The target was a bacterial reverse transcriptase domain-containing protein, possibly represented here by a single domain. Its binding site spanned helices, loops and a short stretch of strand, mixing hydrophobic side chains with charged ones.

Target sequence: MTKASIDLQDLRRRIYVKAKAEPSWRFWGLYVHVCQMETLRATYEMAKENDGAPGIDGVTFEAIETQGVEALLEQLRGELIGRTYQPLPARRQEIPKDGGKVRVLSIPAIRDRVVEGALKLILEPVFEADFQPGSYG

Starting sequence of the 73-residue minibinder: DEEEFRRQMRMMLRIARHFSRQRAEAGEEDENEIVFEDLPDGIYVAINKKTGRYIEFDEKKMEYRIYPKYKPQ

All structures and outcomes described here were computed, and none was confirmed by experiment.

The binder laid its first helix along target Y31, Y85, P87 and L119, while its strands covered target V126 and F127. Each variant was made from the template, the best design up to that point, and compared with it.

The first variant, E31D, shortened a binder loop residue that formed a salt bridge with target R103. Predicted binding was unchanged. The pose shifted and D31 found no lasting partner, suggesting that the bridge was dispensable.

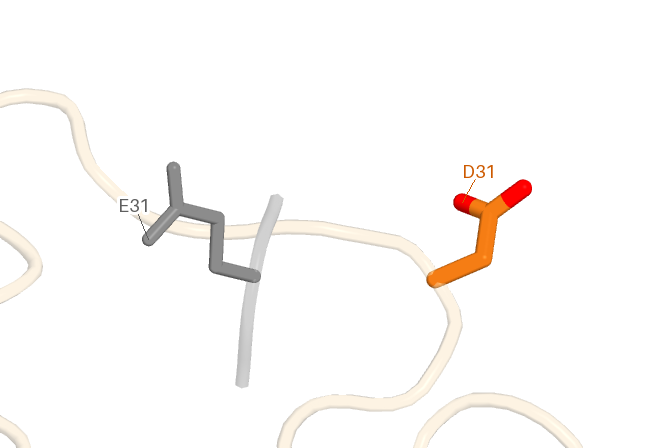
E31D, with the old binder laid onto the new pose, the old side chain gray and the new orange; target residues, blue in other close-ups, are too distant to appear. Each close-up shows one of several predicted models, with close polar atoms joined by dashes; the text follows the consensus of the predictions, so the two can differ.

I15V and F19Q altered two helix residues, the first resting on target Y85 and L119, the second on P87, D112, E116 and L119. The variant ranked worse. It could not be placed confidently on the target, so a loss of hydrophobic packing was only a plausible explanation.

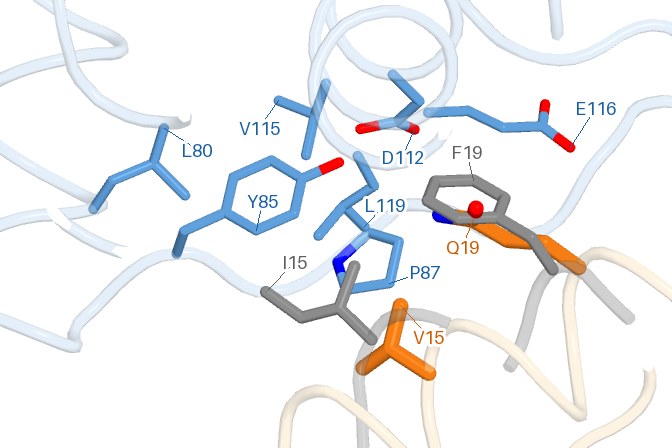
I15V and F19Q, laid onto the earlier pose, near target Y85, P87, E116 and L119.

I34F put an aromatic ring at a strand position touching target F127. The mutation was predicted to be tolerated. F34 met the same partner, and its extra bulk apparently added little.

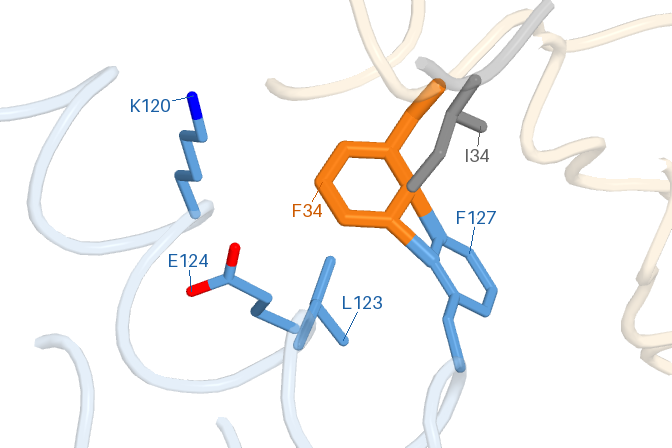
I34F beside target K120, L123 and F127.

Binder M11 lay against target Y31, R83 and Y85, while A16 grazed L119 and L123. Together, M11F and A16G were predicted to stabilize the complex, and this variant became the template. F11 kept the same partners, but the pose shifted: binder M9, F19 and F36 gained contacts with target F27, V115 and L123, respectively, while M12 left L30 and L123. The ring may have suited the two tyrosines, or glycine may have let the helix settle differently.

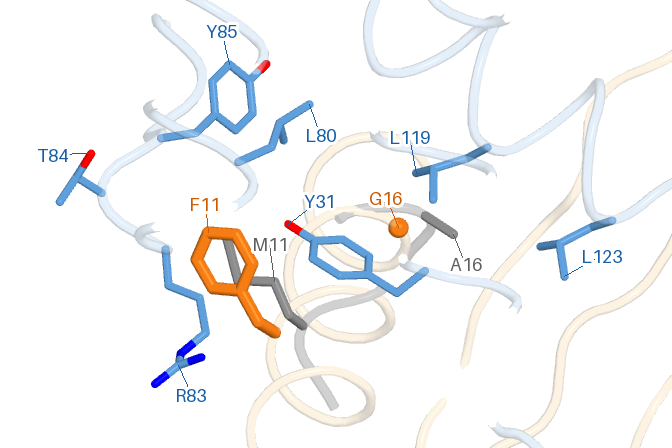
M11F and A16G with target Y31, R83, Y85, L119 and L123.

F11G then removed the ring from target Y31, R83 and Y85. Predicted binding was reduced. Glycine only brushed Y31, and binder F19 lost target V115 and L119, suggesting that a substantial side chain at position 11 helped seat the helix.

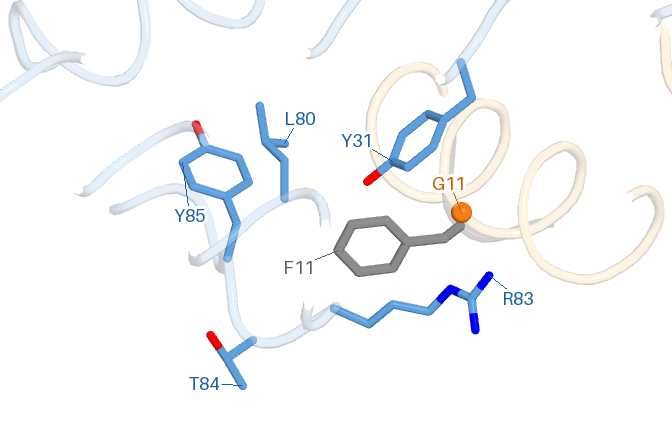
F11G facing target Y31, R83 and Y85.

R7H replaced a binder arginine that lay against the similarly charged target R83. The ranking hardly moved. Histidine kept the contact without the clash of charges, so that repulsion was probably a minor cost.

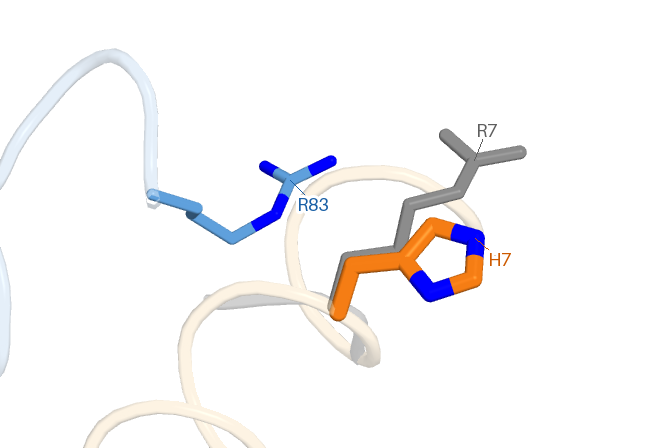
R7H next to target R83.

In the strands, I34T changed a residue touching target K120 and F127, and Y64H one touching W25 and R26. The pair was predicted to be damaging. T34 retained only F127, and H64 moved to target P23. Smaller, more polar side chains probably gave up more than a new salt bridge from binder R53 to target D130 restored, although neither mutation was tested alone.

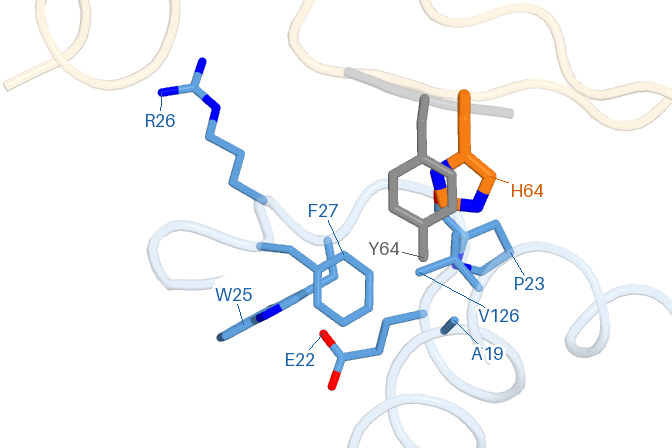
Y64H among target P23, W25, R26 and F27.

I66K introduced a charge where the binder's fourth strand met target V126. Predicted binding stayed about the same. Lysine hydrogen-bonded to the backbone of target A19 and lay against D130, perhaps trading hydrophobic contact for polar contacts of similar worth.

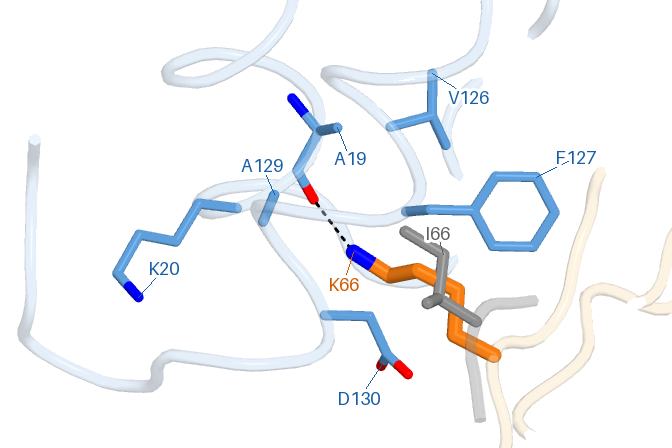
I66K with target A19, V126 and D130.

The next variant combined H18M, at a helix contact with target P87, and P68F, at a loop residue that skimmed F131. It was predicted to bind more weakly. M18 stayed on P87 and F68 reached target P23, but binder M9 and Y64 lost target F27 and W25, respectively. Replacing the rigid proline may have disturbed the adjoining strand, though H18M could also have contributed.

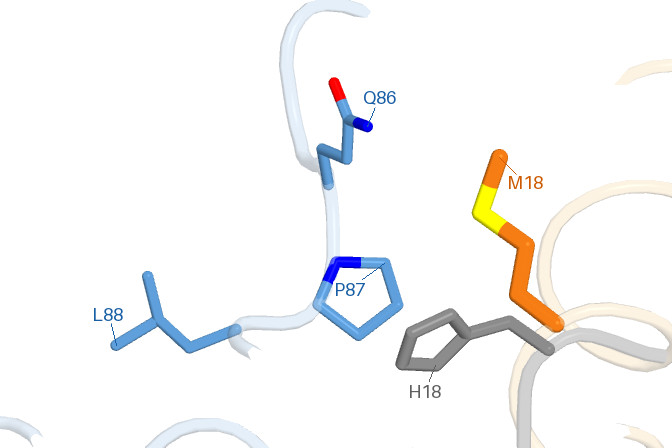
H18M beside target Q86, P87 and L88.

F5R and E25L changed opposite ends of the helix, where F5 touched target F27 and W28, and E25 scarcely reached R92. This variant ranked level with the template. R5 held on to W28, L25 remained peripheral, and binder Q22 gained a hydrogen bond to the backbone of target A90. A ring at position 5 seemed unnecessary in this combination.

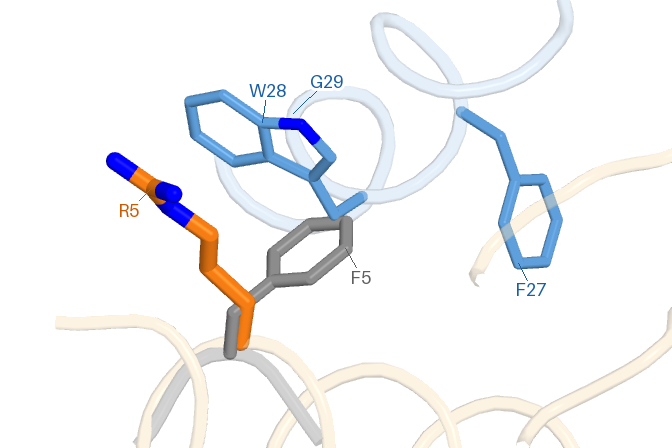
F5R near target F27, W28 and G29.

I15F enlarged a residue resting on target Y85 and L119, and was paired with P68F at the edge of target F131. These mutations were predicted to destabilize the complex. Yet F15 added target Y31, L80, P87 and V115 to its partners, and F68 met D130, while binder F19 lost D112. The extra contacts may have reflected crowding, but P68F had now appeared in two poorer variants and could equally have been responsible.

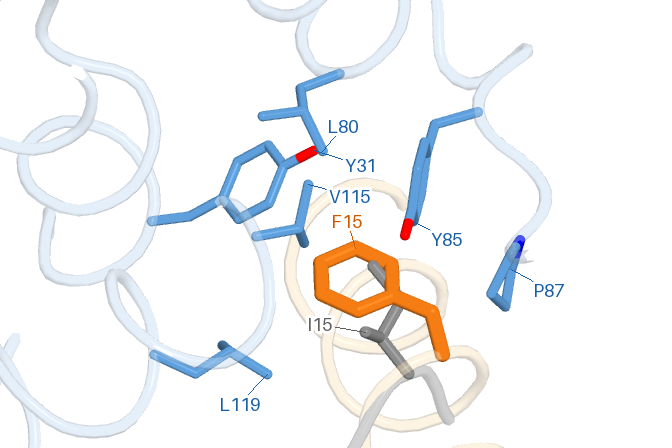
I15F surrounded by target Y31, L80, Y85, P87, V115 and L119.

I66V trimmed one carbon from the strand residue lying on target V126. Predicted binding improved, and the mutation joined the template. V66 touched target F131 instead. The shorter side chain may have fitted this edge more comfortably, although the contacts alone did not explain the gain.

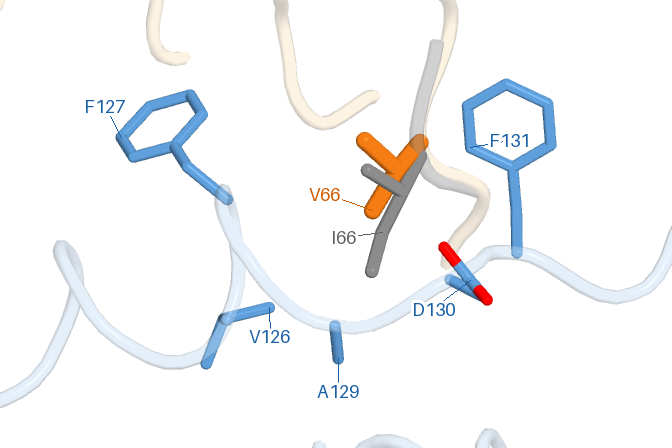
I66V with target V126, D130 and F131.

I55L moved the branch point of a side chain covering target V126 and F127. It ranked worse. Leucine kept F127 but exchanged V126 for target F27, suggesting that isoleucine's shape, or its preference for strands, mattered here.

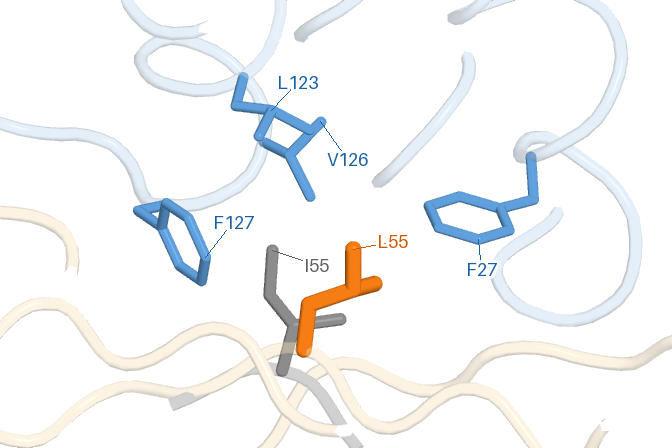
I55L among target F27, L123, V126 and F127.

N48Q lengthened a strand residue touching target F127, while E59L removed a loop charge with no consistent target partner. The combination was predicted to be advantageous and was carried forward. Q48 still touched F127, L59 made no stable contact, and binder V66 gained target D130. Glutamine's reach or the loss of a negative charge might have helped, but their effects could not be separated.

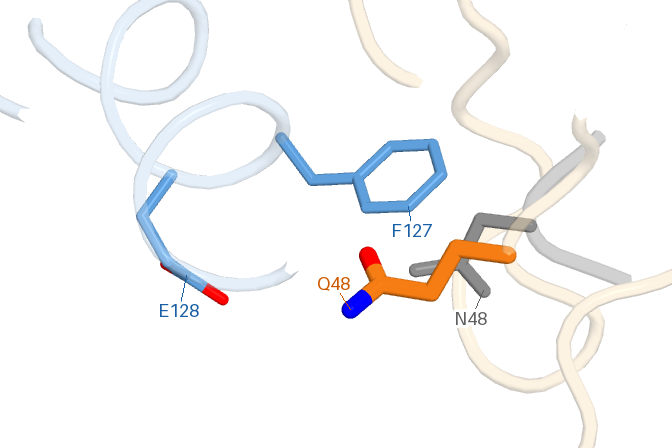
N48Q beside target F127 and E128.

R7Y replaced the arginine next to target R83, and Y54D changed a strand residue only marginally in contact with F127. Predicted binding fell. Both positions kept those contacts, and the backbone of binder M62 gained a hydrogen bond to target R26. The interface offered no clear explanation, though aspartate is generally unfavorable in strands.

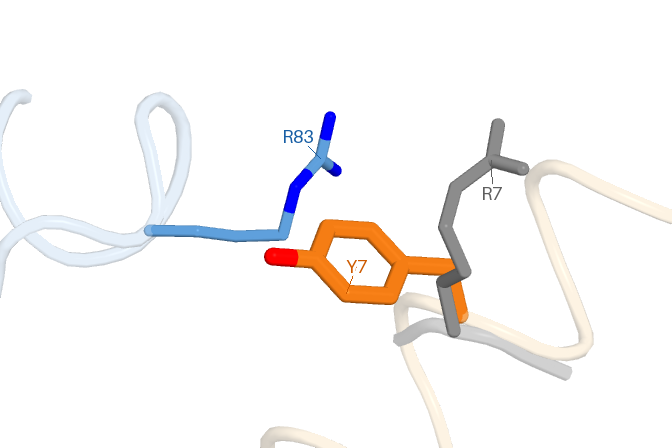
R7Y against target R83.

V66L enlarged the valine, which by then rested on target D130. The change was predicted to be neutral, and valine was retained. Leucine reached target F127, A129 and F131. Since it matched valine while the equally large isoleucine had ranked below valine, shape probably mattered more than size.

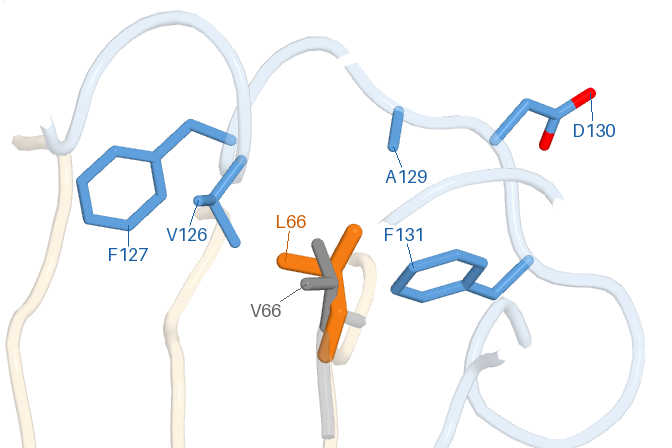
V66L with target F127, A129, D130 and F131.

F11M and V66I restored two starting residues where the template touched target Y31, R83 and Y85 through F11, and D130 through V66. The variant was predicted to bind more weakly. All those contacts persisted, and I66 added V126. The result agreed with the earlier preference for valine over isoleucine, so it did not establish a separate benefit of F11 over methionine.

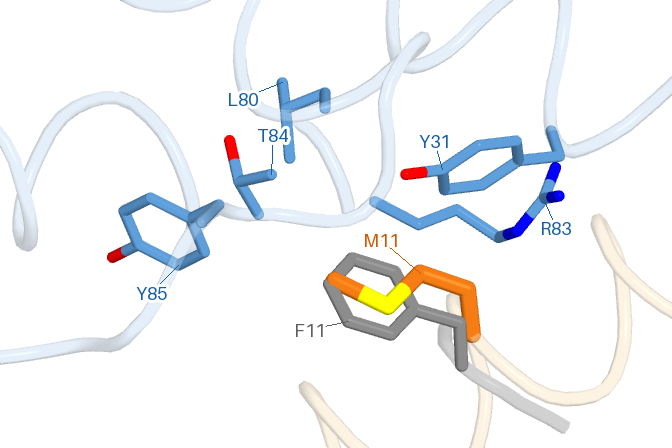
F11M facing target Y31, R83 and Y85.

E2I changed a residue lying on target W28, and F19R replaced the ring against P87, D112 and E116. Predicted binding was unchanged. I2 had no persistent partner, whereas R19 formed a salt bridge with target E116, hydrogen-bonded to S106 and touched P108. These interactions may have compensated for the lost packing.

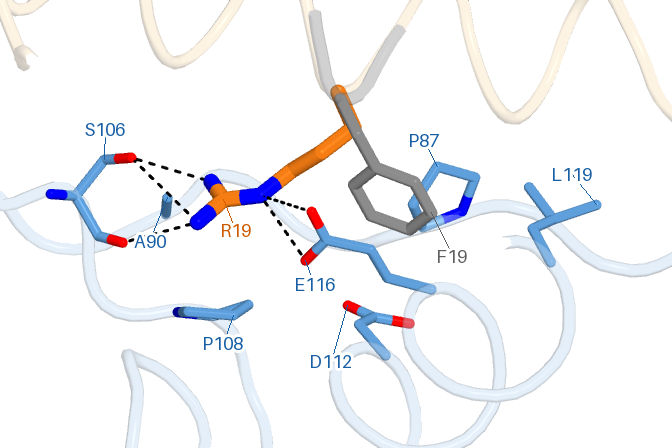
F19R near target P87, S106, P108, D112 and E116.

The best design overall carried M11F, A16G, N48Q, E59L and I66V. It ranked far better than the starting design, and its interface was predicted with confidence.

Final sequence: DEEEFRRQMRFMLRIGRHFSRQRAEAGEEDENEIVFEDLPDGIYVAIQKKTGRYIEFDLKKMEYRVYPKYKPQ

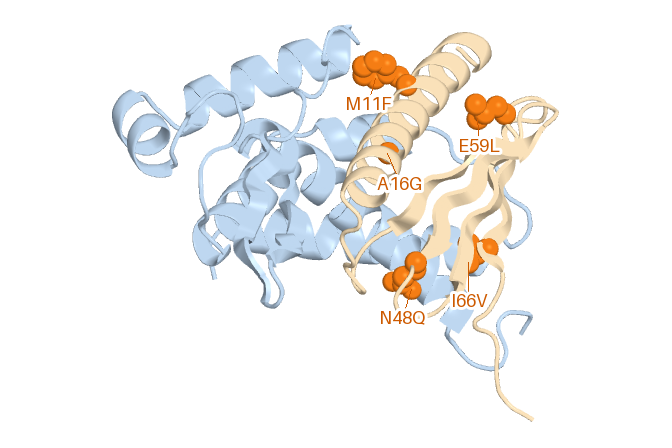
The final complex, with the target pale blue, the binder pale orange and side chains that differ from the start as orange spheres.

The predictions favored a binder that covered two largely hydrophobic regions. On the helix, F11, M12 and I15 occupied the surface formed by target Y31, Y85 and L119. Position 11 called for a large nonpolar side chain, and phenylalanine there did best in company with glycine at 16. Position 19, near target D112 and E116, accepted phenylalanine or, in one double mutant, arginine. Salt bridges from binder E4, R23 and R53 to target R83, E116 and E128, respectively, bordered the interface but were not tested directly.

On the strands, the predictions favored isoleucine at 55 over target V126 and F127, a hydrophobic residue at 34, and valine or leucine at 66. The best design also placed Y64 against target W25 and F27, and Q48, introduced with L59, against F127. The clearest changes to avoid were glycine at 11 and leucine at 55. Paired mutations also argued against I15V with F19Q, I34T with Y64H, R7Y with Y54D, and both combinations containing P68F. Additional contacts alone were no assurance of tighter predicted binding.